# Refining a nanobody against a bacterial HEPN domain protein

The starting design is a nanobody that rests its three CDR loops and part of its framework against helices and loops of a bacterial HEPN domain-containing protein.

Target: MPPEDAGASEAREWLSKARGDLRAAEHGATAQPPITGDMVFHAQQVVEKSLKAFLSRHEVPFRKTHNLVELGEQSARLEPDLEPLLRKAAYLTEYSWRFRYPGDAEEPDIDEAREAVDLAAEVLEAILDRIPEPRS

Starting nanobody: QVKLQESGGGLVQPGGSLRLSCASSVPLTSIDITGWYRQAPGKQRELVAGISGGTAYKYADSVKGRFTISRDDAKNTVFLQMNSLTTEDTAVYYCNAGIERGDGDYRYWGQGTQVTVSS

Folding the sequences together gives this model.
């Protein structure tokens, strides 16, 4: 078995973190009342880390950023089939800025938060489909 | 320090159009996201439209198809074209910029420009 290259190893680490964020978002949904601010925060993080995994797998450097427009455009240049999904997910970028400071908008309602989490899960699955499993 | 200056607000009749401008004291290429927010009396501030690079990543549902956000890097200016205005669009419109730095994320606001749509 050939040794796993650094890009594949790093991608796996990013995906592990993305799965953790998805789990945290789903946990926020089960709280009483639901913690909708945390749900959308983690949804943004799922997409960010999924895209960083994809870029790492292809050895494309990226900024230390929360900007899903930027990361999404880099990813779509590598895989144009992702572009419609990543354009749809780009609005989650706003959640890295919203709800952070006193005076910011109220937390999203459960429907908005659920939609964000579902979309993030869809991005994660799409990225997983495009990162080959190493041979064991 | 980033300074943002809005202009182009005013009084307009329903169905009319306005174009808002937001001049930045720094190159737009050094800003990660920019957007327009609005706040009507007694209401919470809401995101109207957001742009990063050349990509409009968000429009509020209430303005889709009527408003267009754009930017001109040579002029260091972000624009909001507002068409088919209704009285529900009456608000103070604020320009906003987000910049990611190594020591944190920073958010800057303009002073706002009043848009009034008369019935």

Numbering runs sequentially along each chain, without an antibody scheme. All structures and binding effects are computed, with a model scoring each interface, and none is measured.

The binder's CDR2 lies across target Asn67, Val69, Glu73 and Ala90, while CDR1 and CDR3 meet target Arg63 and Trp97. Framework residues Tyr37 and Leu47 touch target Glu94. Each trial modifies the incumbent, the best design so far.

## Trial 1: Asp32Ser + Ser52Lys

In CDR1, Asp32 forms a salt bridge with target Arg63. In CDR2, Ser52 hydrogen-bonds to target Asn67 and rests against Val69. The variant is predicted to bind much more weakly, and the model cannot place it reliably. Losing a charge pair and crowding lysine into a serine's space could both contribute.

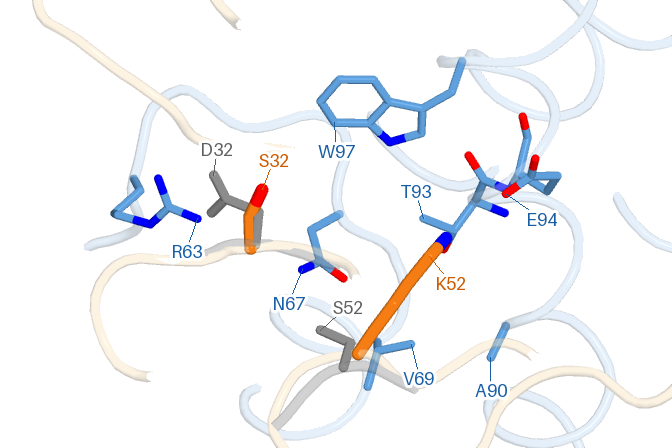
Ser52Lys + Asp32Ser is overlaid on the earlier pose, with old side chains gray, new ones orange, and target residues including Arg63, Asn67 and Val69 blue. Each close-up shows one of several predicted models, with close polar atoms joined by dashes; the text follows the consensus of the predictions, so the two can differ.

## Trial 2: Ser52Leu + Gly98Tyr + Asp105Trp

Ser52 bonds to target Asn67. In CDR3, Gly98 grazes target Trp97, while Asp105 leans on that ring and pairs with target Arg100. The combination is predicted to be very harmful. No dependable binding mode emerges, perhaps because three larger side chains overfill the interface.

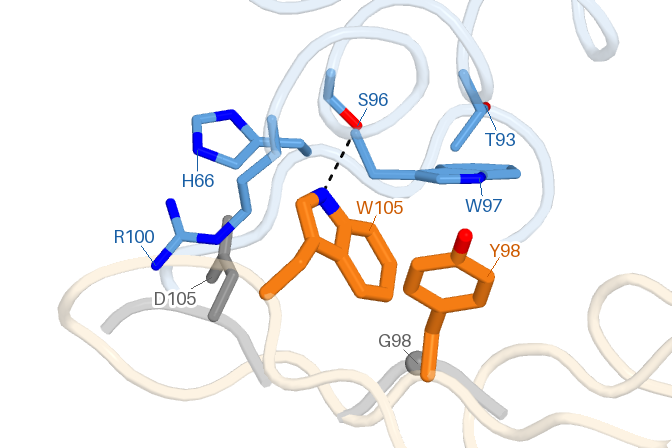
Asp105Trp and Gly98Tyr appear with target His66, Trp97 and Arg100.

## Trial 3: Tyr57His

Tyr57 in CDR2 covers target Val69 and Ala90 and hydrogen-bonds to target Glu94. Histidine is far inferior by the score and leaves the pose uncertain. This single change shows that the position matters: the smaller, more polar ring probably cannot both cover the nonpolar patch and reach the glutamate.

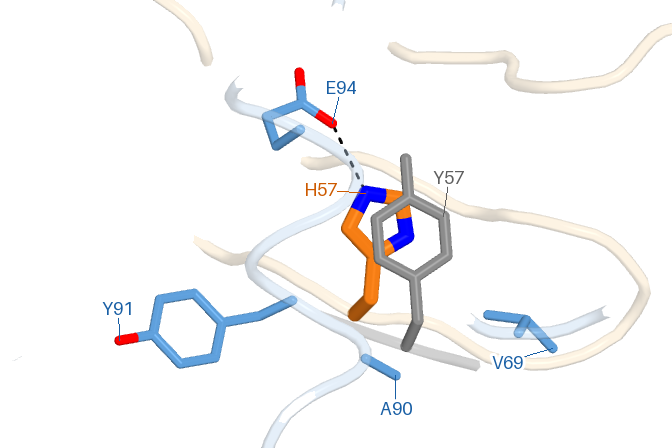
Tyr57His is shown with target Val69, Ala90, Tyr91 and Glu94.

## Trial 4: Asp105Ser

Binder Asp105 touches target Trp97 and forms a salt bridge with target Arg100. The change is predicted to be harmless, but without a gain the incumbent stays. Serine still touches the tryptophan. The bridge disappears, as does one between binder Glu100 and target Arg63, so these pairs may be dispensable or offset by new packing nearby.

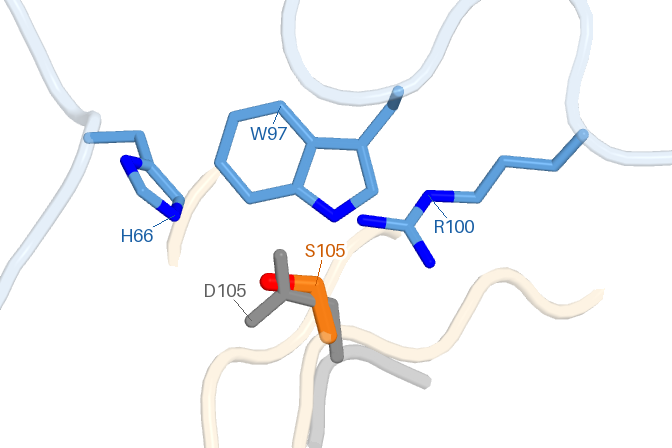
Asp105Ser appears beside target His66, Trp97 and Arg100.

## Trial 5: Tyr57Leu + Ile99Val

Tyr57 spans target Val69, Ala90 and Glu94, whereas Ile99 in CDR3 only brushes target Trp97. The variant is predicted to bind more weakly. Leucine meets target Ala90, Tyr91 and Glu94 but gives up the hydrogen bond and the Val69 contact, and binder Thr55 loses its bond to target Glu73. Val99 remains peripheral, making the missing tyrosine the likelier cause.

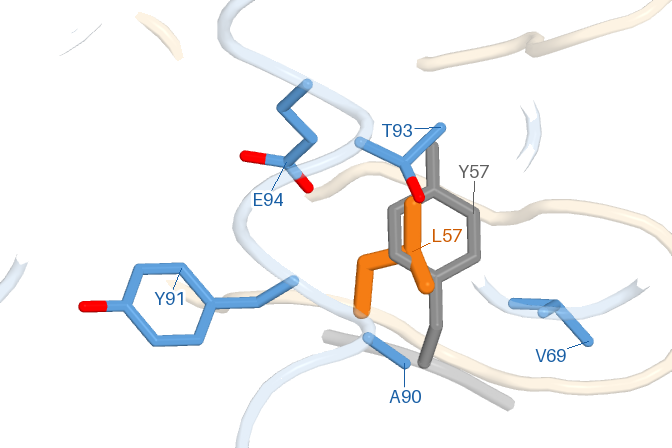
Tyr57Leu is drawn with target Val69, Ala90, Tyr91 and Glu94.

## Trial 6: Ile33Glu + Ser52Thr + Glu100Asp

Ile33 in CDR1 lies against target Trp97, and Ser52 bonds to target Asn67. Glu100 in CDR3 links target Arg63, Thr65 and the His66 backbone. The set is predicted to be very harmful and yields no reliable pose. Burying a charge beside tryptophan is a plausible cost, though the other changes may share the blame.

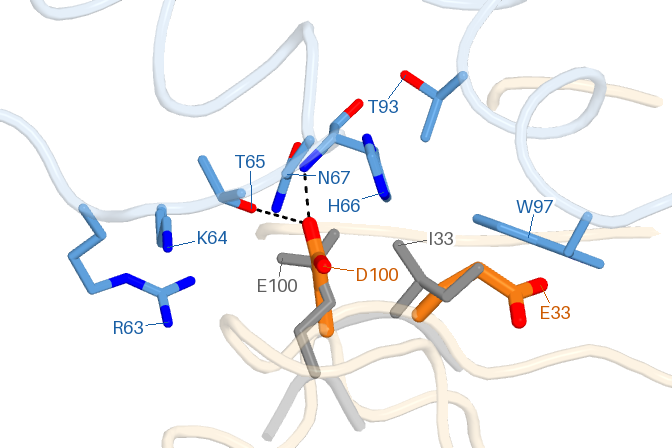
Glu100Asp and Ile33Glu appear with target Arg63, Thr65, His66 and Trp97.

## Trial 7: Gly98Gln + Glu100Asp + Tyr106Leu

Within CDR3, Gly98 and Tyr106 skim target Trp97, while Glu100 contacts it and reaches target Arg63. The result is inferior by the score. Gln98 now presses on the tryptophan, and Leu106 has no lasting contact. Asp100 keeps the bonds to target Thr65 and His66 but loses Arg63 and Trp97, suggesting that its shorter reach is part of the cost.

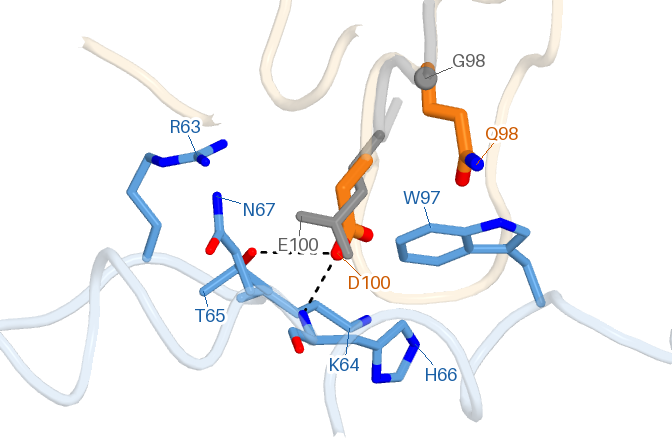
Glu100Asp and Gly98Gln are shown with target Arg63, Thr65, His66 and Trp97.

## Trial 8: Ser52Gly + Thr55Ser + Tyr57Gln

These CDR2 residues all touch target Val69 and hydrogen-bond to target Asn67, Glu73 and Glu94, respectively. The variant is predicted to bind far more weakly, with no settled placement. Every replacement is smaller, so the loop probably loses much of its fit around the valine.

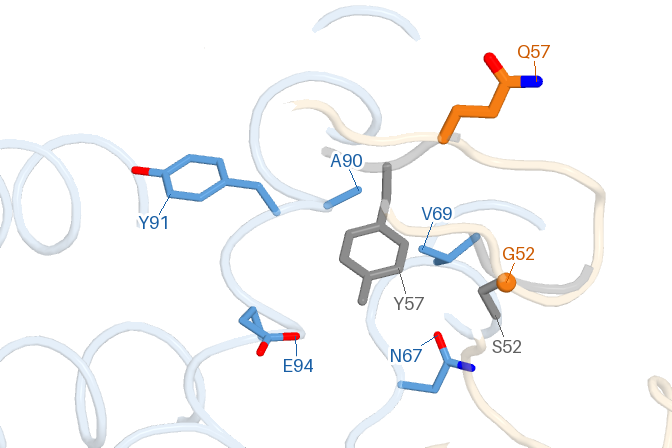
Tyr57Gln and Ser52Gly are overlaid on the earlier pose near target Asn67, Val69 and Glu94.

## Trial 9: Asp105Tyr

Binder Asp105 sits against target Trp97 and pairs with target Arg100. Tyrosine is predicted to be harmful. It keeps the tryptophan contact and makes a backbone hydrogen bond to target Tyr101, but binder Glu100 loses target Arg63 and Trp97. Since serine gives up the charge without penalty, the likelier problem is a bulky ring disturbing its neighbors.

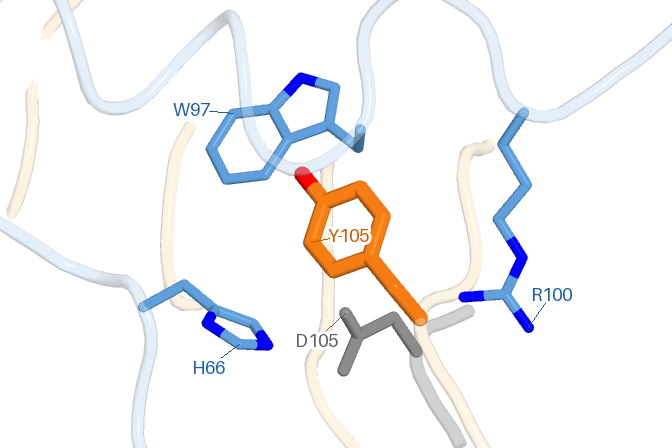
Asp105Tyr is drawn beside target His66, Trp97 and Arg100.

## Trial 10: Ala56Pro + Lys58Gly

These CDR2 positions flank Tyr57. Ala56 has no persistent target contact, and Lys58 rests on target Tyr91. The pair is predicted to be helpful, and the variant becomes the incumbent.

Pro56 still makes no steady contact and Gly58 hardly reaches target Tyr91, but binder Thr55 gains packing against target Glu73, and binder Asp32 no longer sits close to the like-charged target Glu70. Direct contacts at the changed sites do not explain the gain. Rigid proline and flexible glycine may together favor a better loop shape.

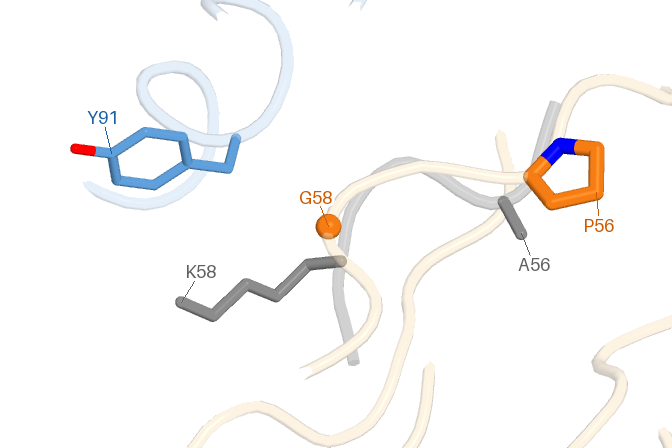
Lys58Gly + Ala56Pro is shown with target Tyr91.

## Trial 11: Asp105His + Arg107Trp

In the new incumbent, Asp105 hydrogen-bonds to target His66, Arg107 in CDR3 bonds to the backbone of target Trp97, and both touch that tryptophan. The changes are predicted to be harmless but bring no advantage and are not kept. His105 contacts target His66, Trp97 and Arg100, and Trp107 lies against target Trp97 and Arg98. The added packing may merely balance the arginine's lost hydrogen bond.

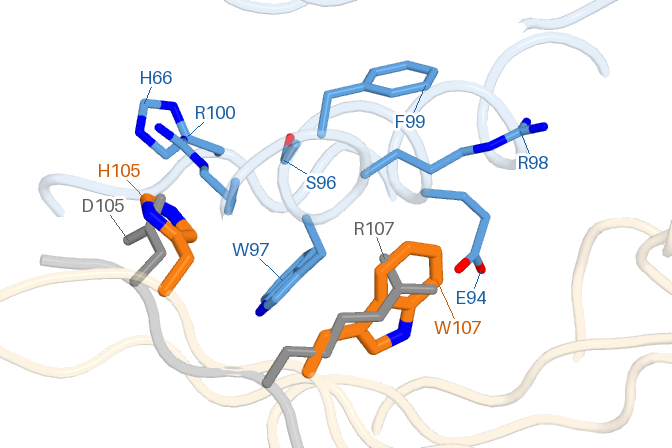
Asp105His + Arg107Trp appears with target His66, Trp97, Arg98 and Arg100.

## Trial 12: Ser52Glu + Glu100Ser

Ser52 sits by target Asn67 and Val69, while binder Glu100 engages target Arg63, Thr65 and His66. The variant is far inferior by the score and cannot be positioned with confidence. Glutamate may be too large for position 52 or repelled by target Glu70, while serine probably cannot span the polar network at position 100.

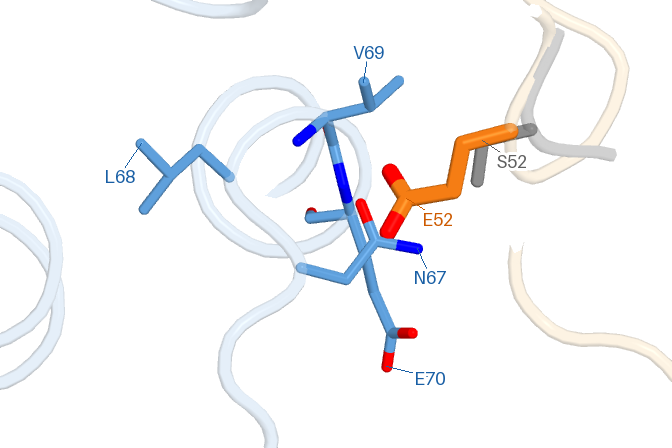
Ser52Glu is overlaid on the earlier pose beside target Asn67, Val69 and Glu70.

## Trial 13: Ser52Leu + Asn96Ser + Asp105Leu

Ser52 and Asp105 bond to target Asn67 and His66, respectively, and Asn96 in CDR3 just reaches target Glu94. Binding is predicted to be much weaker, and the pose is unresolved. Leucine side chains cannot replace those hydrogen bonds, which may explain the loss.

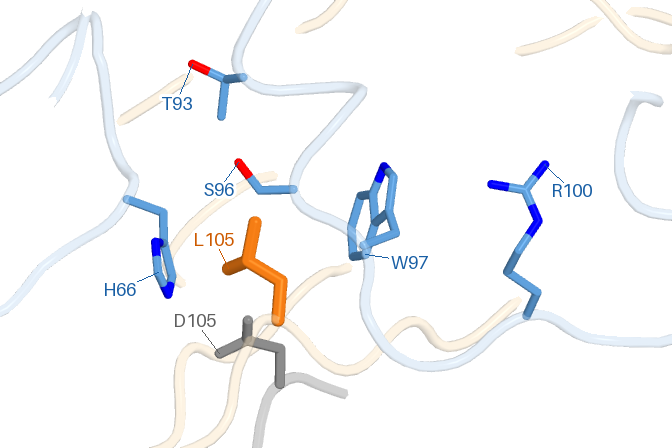
Asp105Leu is shown with target His66, Ser96, Trp97 and Arg100.

## Trial 14: Asp105Gln

Binder Asp105 bonds to target His66, touches target Trp97 and makes a backbone bond to target Tyr101. The variant is predicted to bind more tightly and becomes the incumbent. Gln105 nestles against target His66 and Trp97 and hydrogen-bonds to target Arg100 and the Ser96 backbone. Its amide seems to offer more reach than aspartate or serine without the bulk of tyrosine.

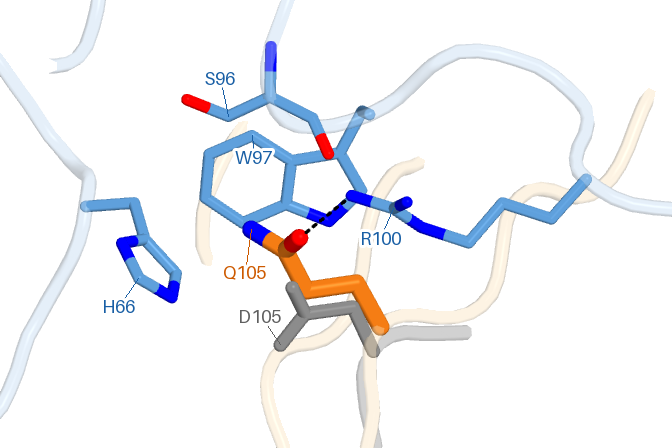
Asp105Gln appears among target His66, Ser96, Trp97 and Arg100.

## Trial 15: Ile31Leu + Thr34Ser + Thr55Ile

Ile31 and Thr34 in CDR1 have no steady target contact. Thr55 touches target Val69 and Glu73, hydrogen-bonding to the latter. The variant is superior by the score, and all three changes carry forward.

Ile55 keeps the packing without the hydrogen bond. In the framework, Tyr37 gains contact with target Trp97 and Arg98, and Arg45 makes a backbone bond to that arginine, while binder Ile33, Glu100 and Gln105 let go of the tryptophan. Better nonpolar cover at position 55 or a subtle resettling through CDR1 could be responsible, and this trial cannot separate them.

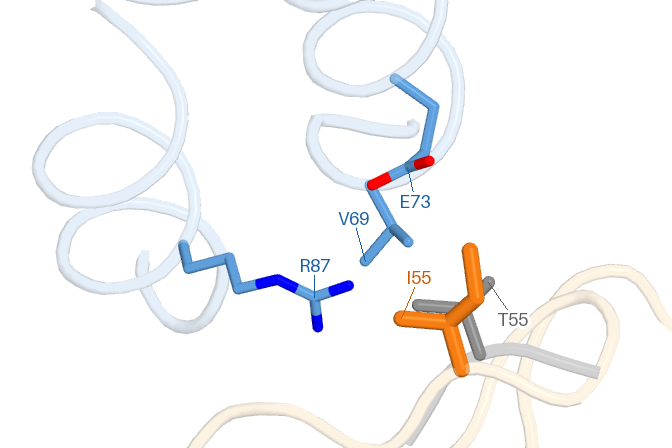
Thr55Ile is drawn with target Val69, Glu73 and Arg87.

## Trial 16: Asp32Ile + Gly58Arg + Arg107Lys

Asp32 pairs with target Arg63, Gly58 grazes target Tyr91, and Arg107 rests on target Trp97. The combination is predicted to be very harmful.

The nanobody shifts. Ile32 meets target Thr93 and Trp97, Arg58 pairs with target Glu112 and Glu115 but approaches target Arg98, and Lys107 pairs with target Glu94. Binder Tyr37 loses target Glu94, Trp97 and Arg98. The new salt bridges apparently fail to make up for the disrupted fit.

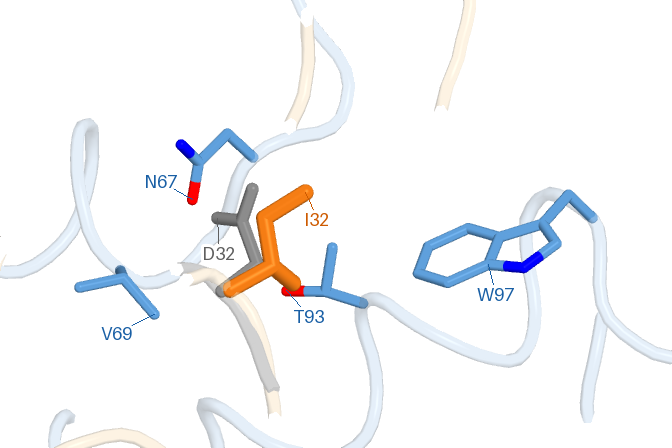
Asp32Ile is shown with the old binder overlaid on the new pose, near target Asn67, Val69, Thr93 and Trp97.

## Trial 17: Ser52Thr + Tyr57Met + Arg107Ile

Ser52 and Tyr57 both touch target Val69 and bond to target Asn67 and Glu94, respectively. Arg107 contacts target Trp97. The variant is predicted to bind far more weakly and has no trustworthy pose. Methionine lacks tyrosine's ring and hydroxyl, a likely cost, and branching at position 52 may add to it.

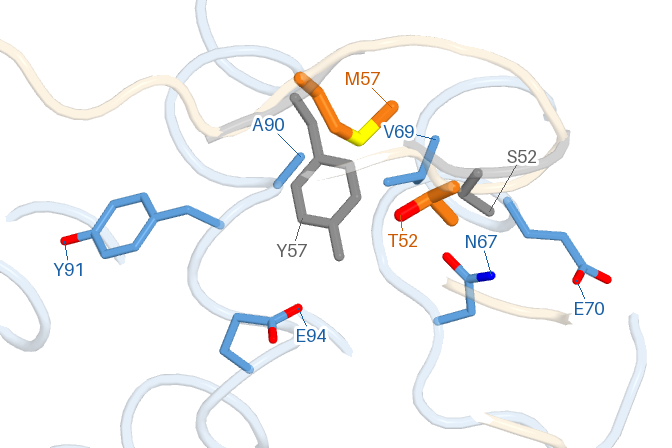
Tyr57Met and Ser52Thr are overlaid on the earlier pose with target Asn67, Val69, Ala90 and Glu94.

## The final design

The best design comes from trial 15 and carries Ile31Leu + Thr34Ser + Thr55Ile + Ala56Pro + Lys58Gly + Asp105Gln. It is predicted to bind much more tightly than the start, with a confidently modelled interface.

Final nanobody: QVKLQESGGGLVQPGGSLRLSCASSVPLTSLDISGWYRQAPGKQRELVAGISGGIPYGYADSVKGRFTISRDDAKNTVFLQMNSLTTEDTAVYYCNAGIERGDGQYRYWGQGTQVTVSS

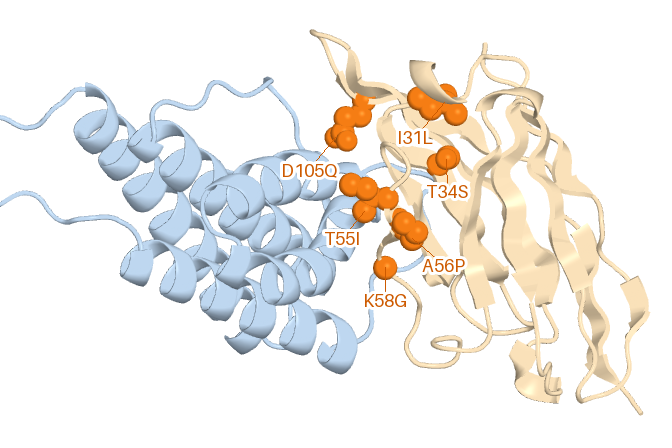
The final complex shows the target in pale blue and the binder in pale orange, with side chains that differ from the start as orange spheres.

## What this target wants from a binder

The predictions favor tyrosine at binder position 57, with its ring over target Val69, Ala90 and Tyr91 and its hydroxyl reaching target Glu94. They also favor a small, polar serine at 52 beside target Asn67. Every variant replacing it fares far worse, although each carries other changes too.

Around target Arg63, the favored designs keep acidic side chains, Asp32 and the longer Glu100, again on evidence from combined changes. Position 105 does best with glutamine, a flexible, neutral hydrogen-bonding partner for target Ser96. Target Trp97 ends up covered by binder Tyr37, Asn96, Arg107 and Trp109, so the framework belongs to the binding surface.

The positions around Tyr57 leave room for change: Ile55, Pro56 and Gly58 all arrive in combinations predicted to be helpful. The predictions argue against replacing Ser52 or Tyr57, putting tyrosine at 105, and combinations that shorten Glu100 or gain salt bridges at the expense of the established pose.